# Nanobody mutations at a helical site on MazG

How can a binder cover a surface where charged and oily groups sit side by side? Burying nonpolar groups is generally favorable, but taking water away from a charge is costly unless a polar partner replaces it. The target, bacterial MazG nucleotide pyrophosphohydrolase, poses this problem to a nanobody (VHH) at a largely helical site.

Target sequence: MISINSLQKEIHKNAVSHGWWDSKREFGTLIALCHSELSEALEENRKGIPINQTYYTESGKMEGVPSELADTVIRIMDICEYYGIDLEKVILEKHEYNKNREFKHGNKKF

Starting nanobody: QWQLVESGGGLVQAGGSLRLSCTASGFTRRIILMAWYRQTAGNEREWVAYIVSGGSAVYAKSVKGRFTISRDNAKNTVYLQMNSLKPEDTAVYYCATILSGQSIYQAQFYWGQGTPVTVSS

The two are predicted to dock like this:
Amino acid sequence: MISINSLQKEIHKNAVSHGWWDSKREFGTLIALCHSELSEALEENRKGIPINQTYYTESGKMEGVPSELADTVIRIMDICEYYGIDLEKVILEKHEYNKNREFKHGNKKF
Amino acid sequence: QWQLVESGGGLVQAGGSLRLSCTASGFTRRIILMAWYRQTAGNEREWVAYIVSGGSAVYAKSVKGRFTISRDNAKNTVYLQMNSLKPEDTAVYYCATILSGQSIYQAQFYWGQGTPVTVSS
């Protein structure tokens, strides 16, 4: 079973091997590309295709909302590895915080 | 042949306003994001603002609240309304775009020629 940490490293290695990082990448540009993938997800939804459905172009490229969401995550993981962010650790910490908020609100004594 | 043509640059006093525009033509794929970058002498280009085809906009911290990006999808035109200009906003402003369907490792911005903006103190 692949962890978020292992996948993040593999994704970044693949980006490097394809020359993506041979040029300087300004951080704001990296984030803009994430927004472009999310905008593509909105456009796929506007076509009326079910949100959970993928389809393929004549060239074999995967499309659909799931494909654009996956591309967003791939970009985020690549960014995280480049800047030395342990995404799995940060996600787990944020998740624990969110779980504890709900518990505290429901922990009244009577 | 695709083109990105900027206009609206010029000289303005600090505290003044300018409106930049950029018109895209000749692209064979749909434009999904349009952006403004700027470059001062001796520095790399930095992003200023961008807007996706759905209308959501993002701003650099240094311009948030002063600049507004908007887009006219029917004319493939993006605007940058620049208010409360400061001498630090002096730069060449570049229009840029991202097209639909680019490969994740080959995605790039397509750039205009730039329009100079000078803010005098």
């Amino acid at each position: 079973m692949i962890s978020i940490n292992s996948l993040q490293k593999e994704i970044h290695k693949n980006a490097v091997s394809h020359g993506w990082w041979d040029s300087k990448r300004e951080f704001g540009t990296l984030i803009a590309l994430c927004h472009s993938e999310l905008s593509e997800a909105l456009e796929e939804n506007r076509k009326g295709i079910p949100i959970n459905q993928t389809y393929y172009t004549e060239s074999g490229k995967m499309e659909g909302v799931p494909s654009e969401l996956a591309d967003t995550v791939i970009r985020i993981m690549d960014i995280c590895e480049y800047y030395g962010i342990d995404l799995e650790k940060v996600i787990l910490e944020k998740h624990e915080y969110n779980k504890n908020r709900e518990f505290k609100h429901g922990n009244k004594k009577f | 042949q695709w083109q990105l043509v900027e206009s609206g640059g010029g000289l303005v006093q600090a505290g003044g306003s300018l409106r930049l525009s950029c018109t895209a033509s000749g692209f064979t794929r749909r434009i999904i994001l349009m952006a403004w970058y700027r470059q001062t002498a001796g520095n790399e280009r930095e992003w200023v603002a961008y807007i996706v085809s759905g209308g959501s906009a993002v701003y650099a911290k240094s311009v948030k609240g002063r600049f507004t990006i908007s887009r006219d999808n029917a004319k493939n035109t993006v605007y940058l309304q620049m208010n409360s200009l400061k001498p630090e906003d002096t730069a060449v402003y570049y229009c840029a775009t991202i097209l639909s369907g680019q490969s994740i490792y080959q995605a790039q911005f397509y750039w205009g020629q730039g329009t100079p903006v000078t803010v005098s103190s």

All structures and outcomes are computed rather than measured, with each effect judged by comparing predicted interfaces. Each design is made from and compared with the parent sequence, the best so far. Mutated positions always belong to the binder, and numbering is sequential along each chain, not an antibody scheme.

## Tyr50Trp + Gln102Asn + Ile104Gln

What happens when CDR2 gets a larger ring and two CDR3 residues change?

Result: Predicted binding is reduced. In the parent sequence, Tyr50 lies against target Ala32 and His35, hydrogen-bonding to the latter, while Ile104 meets target Ile74 and Arg75 and Gln102 grazes target Lys61. The mutant cannot be placed reliably, so the cause stays open.

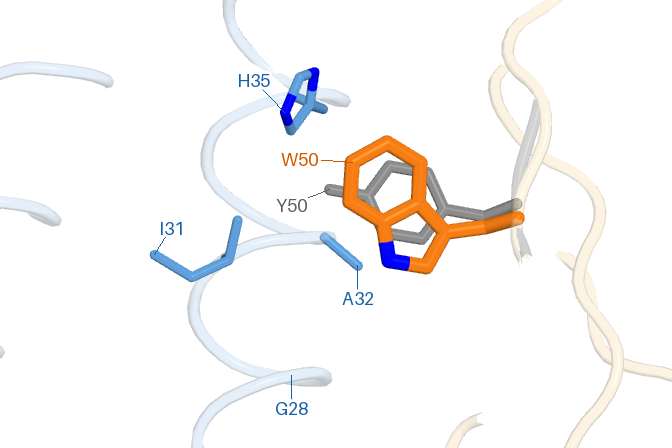
Tyr50Trp near target Ala32 and His35, with the old side chain gray, the new one orange and target residues blue. Throughout, dashed lines are the polar contacts of just the one model drawn; the text follows the consensus of the predictions, so the two can differ.

## Gly54Glu + Tyr105Met

How does an acid in CDR2 fare alongside a methionine in CDR3?

Result: The pair is expected to hurt. Gly54 only brushes target Arg46, whereas Tyr105 rests against target Asn14, Ala15 and His18 and hydrogen-bonds to Asn14. Losing the tyrosine is a plausible cause, but the mutant's contacts are uncertain.

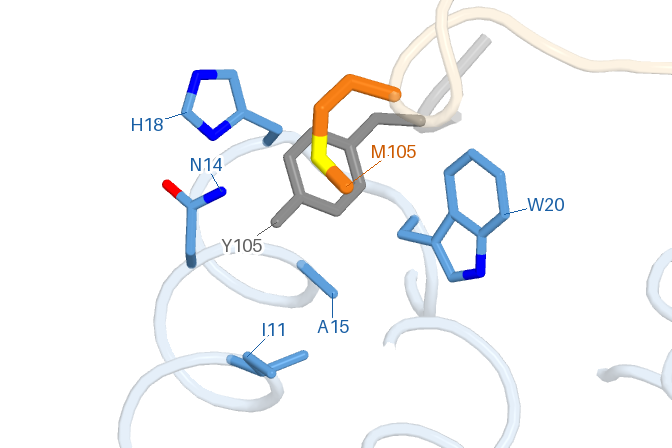
Tyr105Met with target Asn14, Ala15, His18 and Trp20.

## Tyr50Phe + Ser53Arg

What if CDR2 gives up two hydroxyls and takes on a positive charge?

Result: Predicted binding is essentially unchanged, and the parent sequence stays. Phe50 keeps the ring contacts without the hydrogen bond to target His35. Arg53 trades serine's hydrogen bonds to target Ser39 and Glu43 for a salt bridge to Glu43, which binder Arg30 stops touching. Gains and losses may cancel.

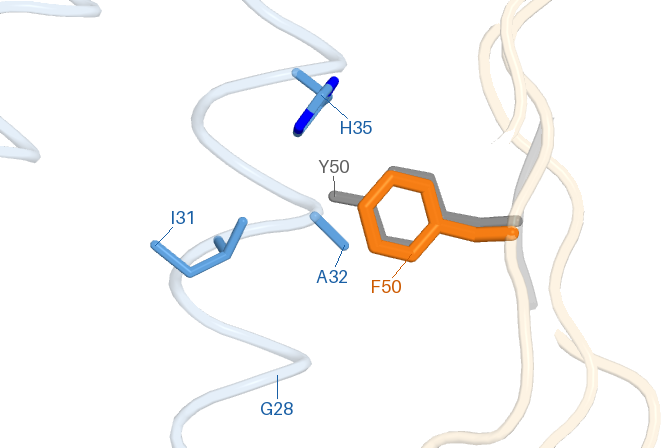
Tyr50Phe beside target Ala32 and His35.

## Ala107Ile

What does a larger hydrophobic side chain do at this CDR3 position?

Result: The design performs about the same in silico and is not kept. Alanine scarcely reaches target Trp20, Leu33 and Arg75. Isoleucine settles against Trp20, but binder Ile98 leaves target Ser36 and binder Gly101 loses its backbone hydrogen bond to target Glu40, perhaps offsetting the gain.

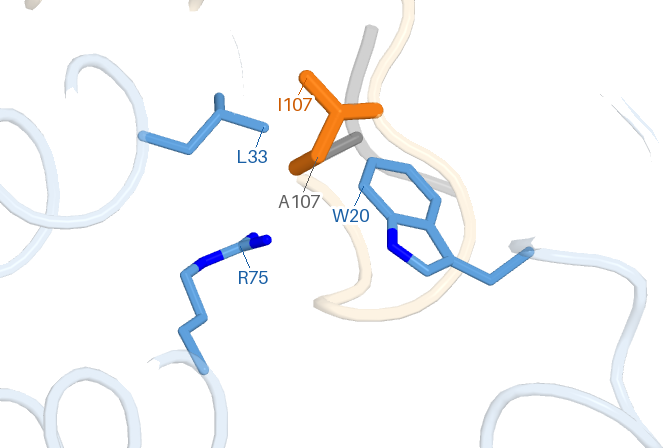
Ala107Ile with target Trp20, Leu33 and Arg75.

## Tyr105Ile

How does a branched aliphatic side chain compare with this tyrosine?

Result: Predicted affinity decreases sharply. Isoleucine has neither a flat ring to lay against target Ala15 and His18 nor a hydroxyl to offer target Asn14. No reliable bound structure emerges, but this lone mutation suggests that Tyr105 is an anchor.

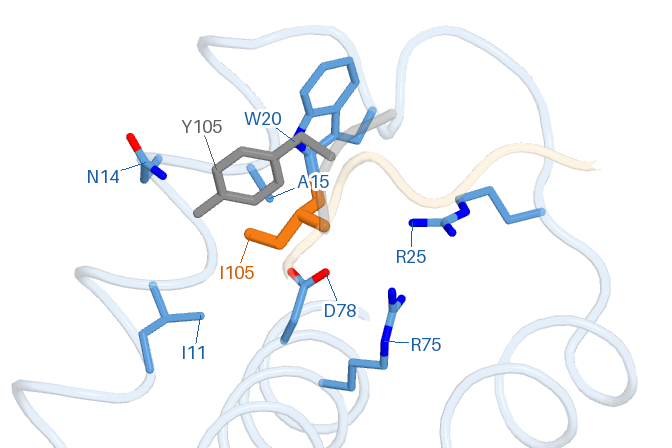
Tyr105Ile with target Ile11, Asn14, Ala15 and Trp20.

## Ala107Lys

What about a long, positive side chain at position 107?

Result: Predicted binding is improved, and this becomes the parent sequence. Where alanine hardly makes contact, lysine runs along target Leu33 and Glu37, hydrogen-bonds to target Ser36 and forms salt bridges with target Glu37 and Glu40. Since isoleucine brings no gain, reach and complementary charge probably matter more than bulk.

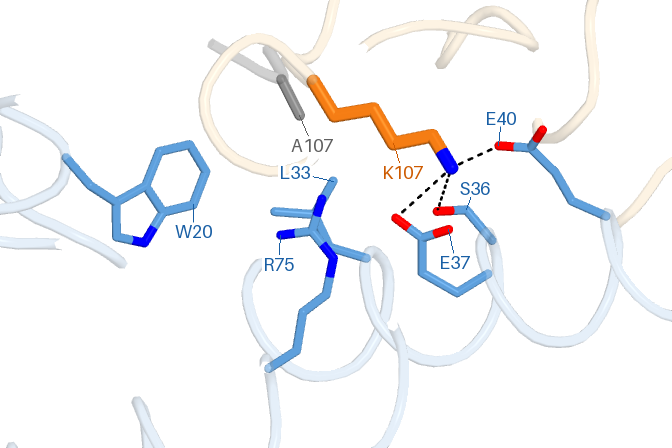
Ala107Lys among target Leu33, Ser36, Glu37 and Glu40.

## Ser56Leu + Leu99Pro

What follows from leucine in CDR2 and proline in CDR3?

Result: The design outperforms the parent sequence in silico, and both mutations carry forward. Neither old residue has a steady target contact. Leu56 now reaches target His35, Pro99 grazes target Glu40, and the backbone of binder Trp47 gains a hydrogen bond to target Glu26. Added burial or a stiffer loop could be responsible.

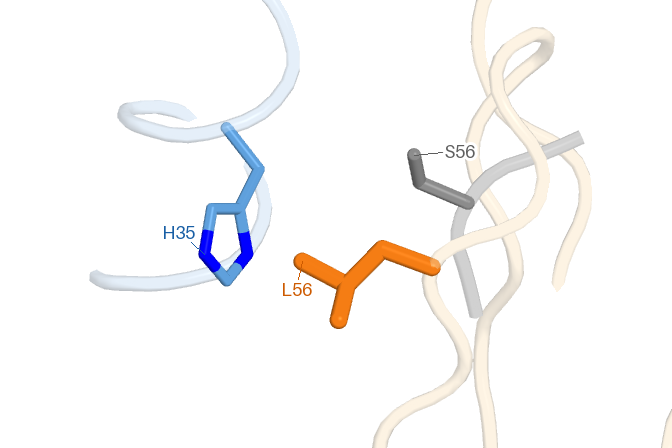
Ser56Leu beside target His35.

## Arg30Tyr + Tyr50Arg + Ile104Gln

What happens when arginine and tyrosine trade places and position 104 turns polar?

Result: Predicted binding is greatly reduced. Tyr30 touches target Glu43 but lacks arginine's salt bridge. Arg50 retains tyrosine's contacts and bonds to the backbone of target Gly28. Gln104 bonds to the backbone of target Asp71 but leaves target Trp20 and Ile74. The new hydrogen bonds apparently cannot repay the combined losses.

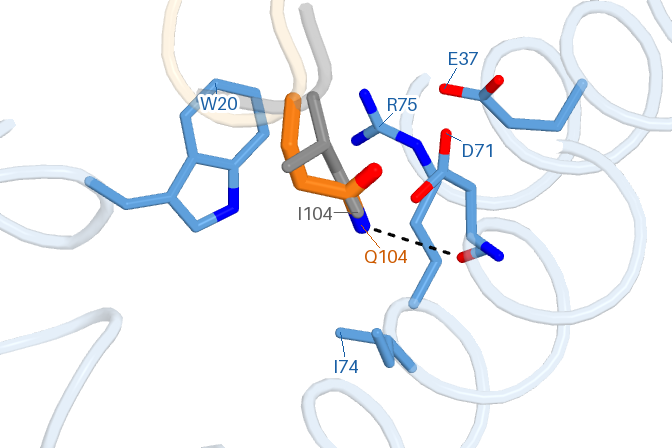
Ile104Gln with target Trp20, Asp71, Ile74 and Arg75.

## Ile32Tyr

How does an aromatic ring fare at this CDR1 position?

Result: It is expected to hurt substantially. Isoleucine fits against target Ser36, Ser39 and Glu40, while tyrosine shifts to target Glu40 and Glu43. Binder Trp47, Leu56 and Ile98 lose contacts as others form, suggesting that the ring is too bulky to sit here without moving the nanobody.

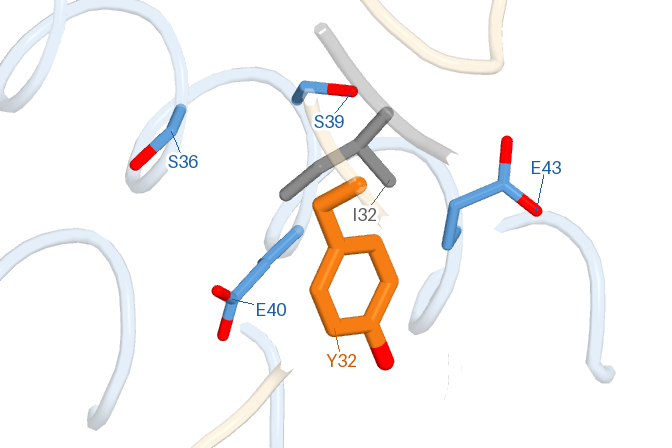
Ile32Tyr with target Ser36, Ser39, Glu40 and Glu43.

## Pro99Arg

What changes when the CDR3 proline becomes arginine?

Result: Predicted affinity decreases. Proline only skims target Glu40, and arginine finds no lasting partner. Binder Ile104 loses target Trp20, and binder Lys107 sits less snugly against target Glu37, so proline may act indirectly by shaping the loop.

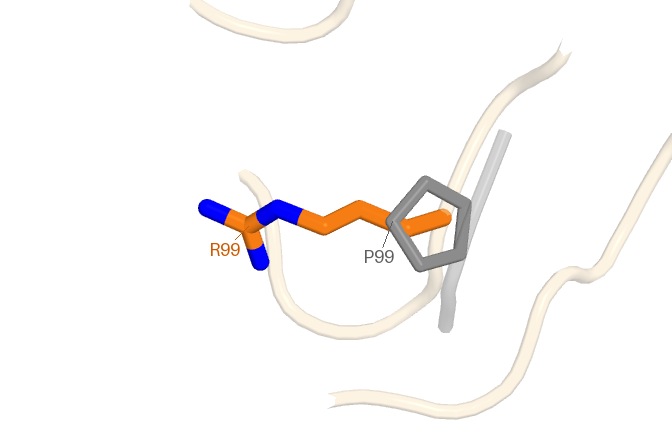
Pro99Arg, with no target residue near enough to draw.

## Tyr50Ala + Ser100Thr + Ile104Pro

What comes of alanine in CDR2 with threonine and proline in CDR3?

Result: The design underperforms badly in silico. Ala50 no longer reaches target Ala32 or His35, and Pro104 gives up target Trp20 and Ile74. Thr100 turns a faint contact with target Glu40 into a hydrogen bond, but the lost nonpolar contact probably outweighs it.

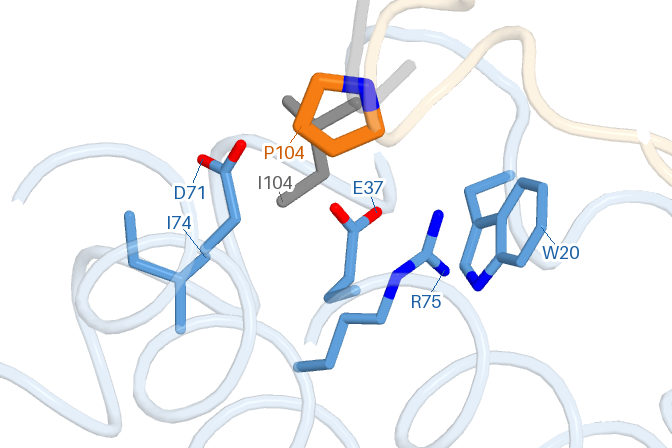
Ile104Pro with target Trp20, Asp71, Ile74 and Arg75.

## Ile32Val + Ser53Lys + Ser100Tyr

How does the interface respond to a mutation in each CDR?

Result: Predicted binding is about level, so the parent sequence stays. Val32 keeps target Glu40 but loses Ser36 and Ser39. Replacing marginal serines, Lys53 pairs with target Glu43 while nearing the positive target Arg46, and Tyr100 hydrogen-bonds to target Glu44 and Lys47. Repulsion and lost packing may balance the additions.

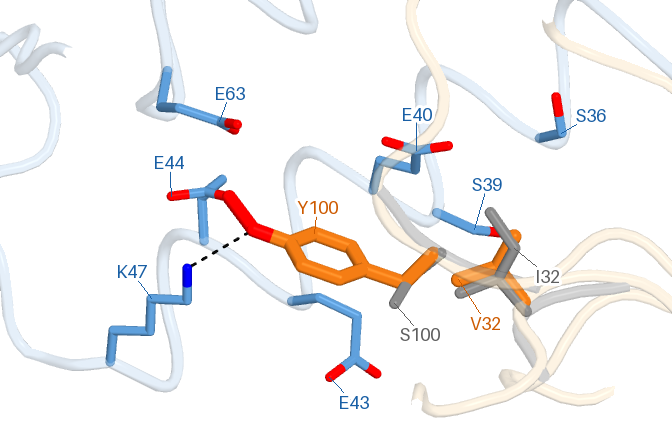
Ile32Val and Ser100Tyr with target Ser36, Glu40, Glu43, Glu44 and Lys47.

## Pro99His + Gln102Arg

What do histidine and arginine do in CDR3?

Result: Predicted affinity decreases steeply. His99 lacks proline's slight contact with target Glu40, and Arg102, like glutamine, merely brushes target Lys61. These contacts do not explain so large a drop, though losses at binder Ile32 and Trp47 suggest a wider shift.

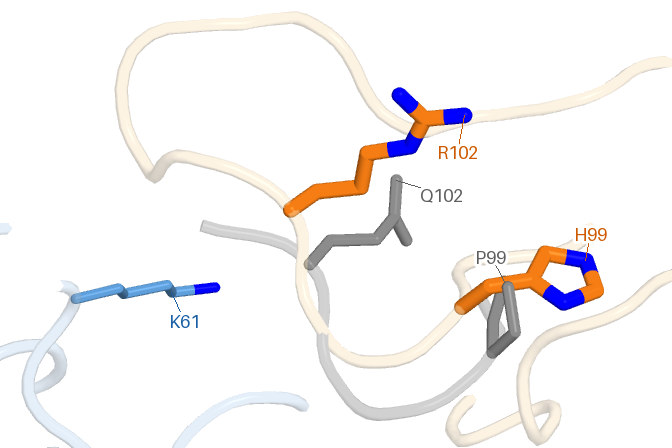
Pro99His and Gln102Arg with target Lys61.

## Tyr50Phe + Ser100Lys + Tyr105Asn

What if two tyrosines are replaced and position 100 gains a charge?

Result: The combination is expected to hurt. Phe50 keeps its ring contacts, and Lys100 forms a salt bridge with target Glu44, close to the like charge of target Lys47. Asn105 holds target Trp20 but abandons Asn14, Ala15 and His18. That loss is the likeliest cause, given the other replacements of Tyr105.

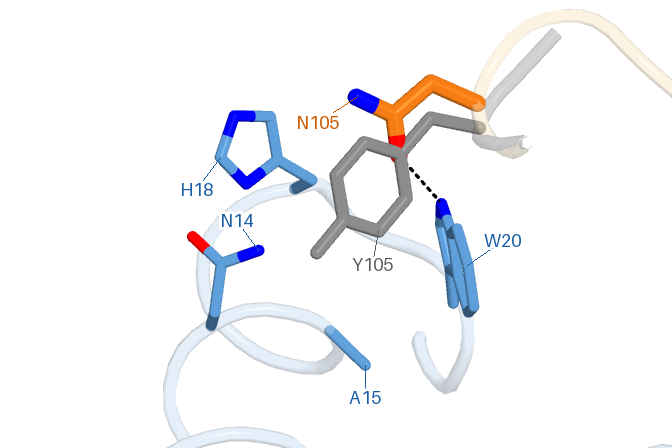
Tyr105Asn with target Asn14, Ala15, His18 and Trp20.

## Arg30Asn + Tyr50Phe + Ile104Leu

How does a neutral amide in CDR1 combine with two conservative swaps?

Result: Predicted affinity increases, and all three mutations enter the parent sequence. Asn30 replaces the salt bridge to target Glu43 with a hydrogen bond and removes a positive charge beside target Arg46. Phe50 and Leu104 keep their predecessors' packing partners, although binder Leu56 leaves target His35. Less repulsion or a subtly better fit may contribute, but no mutation can be credited alone.

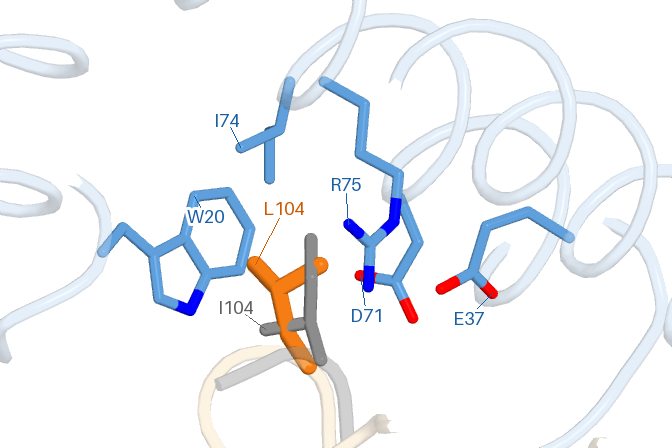
Ile104Leu with target Trp20, Asp71, Ile74 and Arg75.

## Ser100Lys + Lys107Val

What happens when CDR3 carries its lysine at position 100 instead of 107?

Result: Predicted binding is reduced. Val107 touches target Trp20 and Leu33 but forfeits the polar bonds to target Ser36, Glu37 and Glu40. Lys100 pairs with target Glu43 yet lies near target Lys47, and binder Asn30 loses its hydrogen bond. Net charge is the same, so placement appears to matter.

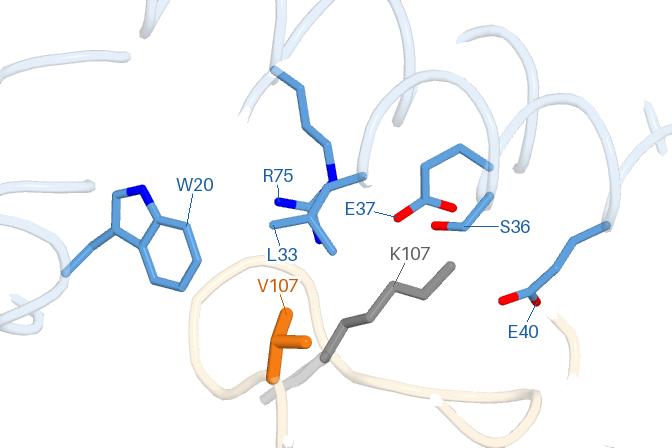
Lys107Val with target Trp20, Leu33, Glu37 and Glu40.

## Asn30Gln + Ile32Thr + Ser103Ile

What follows from a longer amide and a threonine in CDR1, plus isoleucine in CDR3?

Result: This design underperforms in silico. Gln30 touches target Glu43 without asparagine's hydrogen bond, and Thr32 keeps target Glu40 but loses Ser36 and Glu43. Ile103 meets target Lys61 more fully than serine does, apparently too little to offset a looser CDR1.

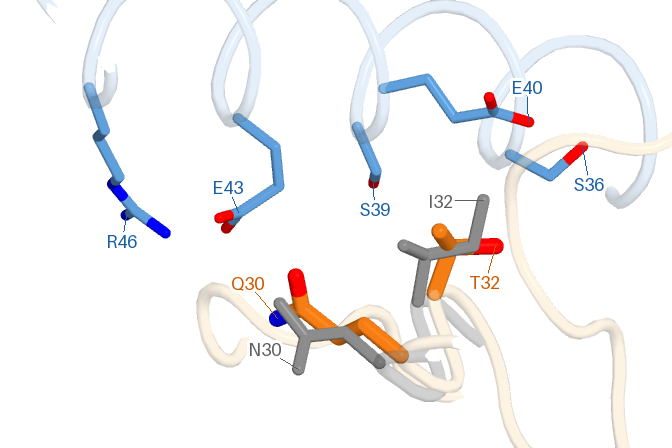
Ile32Thr and Asn30Gln with target Ser36, Glu40 and Glu43.

## Ile32Asn + Phe50Met

How do a polar residue at 32 and a flexible one at 50 fare together?

Result: They are expected to hurt. Met50 retains the ring's partners, target Ala32 and His35. Asn32 hydrogen-bonds to target Ser36, Ser39 and Glu43 but no longer lies against Glu40, while binder Asn30 and Trp47 lose hydrogen bonds. The new bonds may not cover the cost of removing water from an amide, though methionine could also contribute.

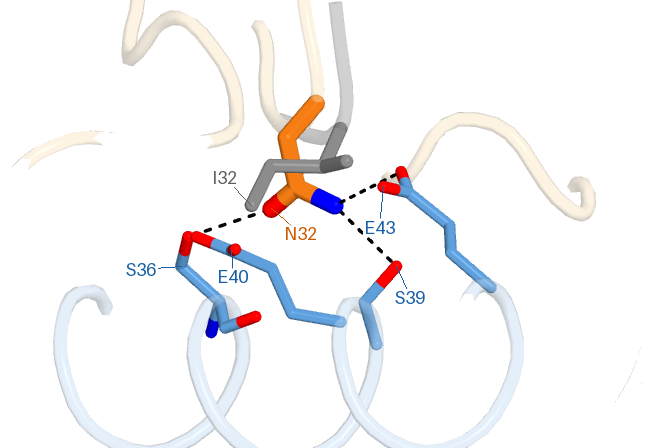
Ile32Asn with target Ser36, Ser39, Glu40 and Glu43.

## Which design leads overall?

The best carries Arg30Asn + Tyr50Phe + Ser56Leu + Leu99Pro + Ile104Leu + Ala107Lys. It far outperforms the start in silico, and its interface is predicted with moderate confidence.

Final sequence: QWQLVESGGGLVQAGGSLRLSCTASGFTRNIILMAWYRQTAGNEREWVAFIVSGGLAVYAKSVKGRFTISRDNAKNTVYLQMNSLKPEDTAVYYCATIPSGQSLYQKQFYWGQGTPVTVSS

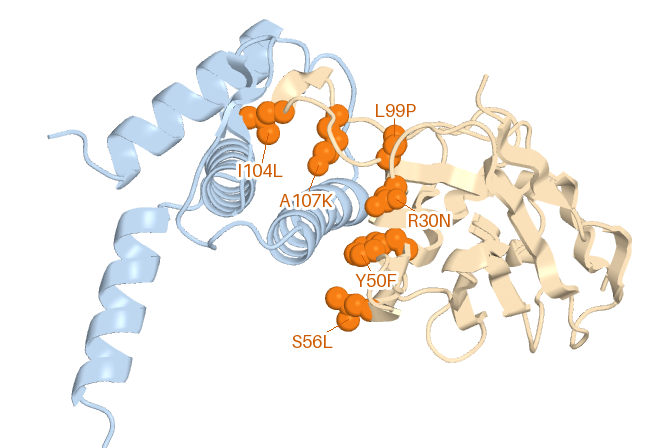
The final complex, with the target pale blue, the binder pale orange and side chains that differ from the start as orange spheres.

## What does this target want from a binder?

The predictions favor a CDR3 that matches each patch locally: tyrosine at 105 against target Asn14, Ala15, His18 and Trp20; leucine or isoleucine at 104 against target Trp20, Ile74 and Arg75; and lysine at 107 to pair with target Glu37 and Glu40. Proline is preferred at 99 despite little contact, possibly for loop shape.

Outside CDR3, they favor isoleucine at binder position 32 against target Ser36 and Glu40, and phenylalanine or tyrosine at 50 over target Ala32 and His35. Asparagine at 30 appears to suit the opposite charges of target Glu43 and Arg46, though it is never tested alone.

They disfavor replacing Tyr105, putting bulky or polar residues at 32 and, on the evidence of combined mutations, glutamine or proline at 104. Extra salt bridges from 53 or 100 bring no net predicted gain in the combinations tried, so a new polar contact should be weighed against neighboring charges and the packing it displaces.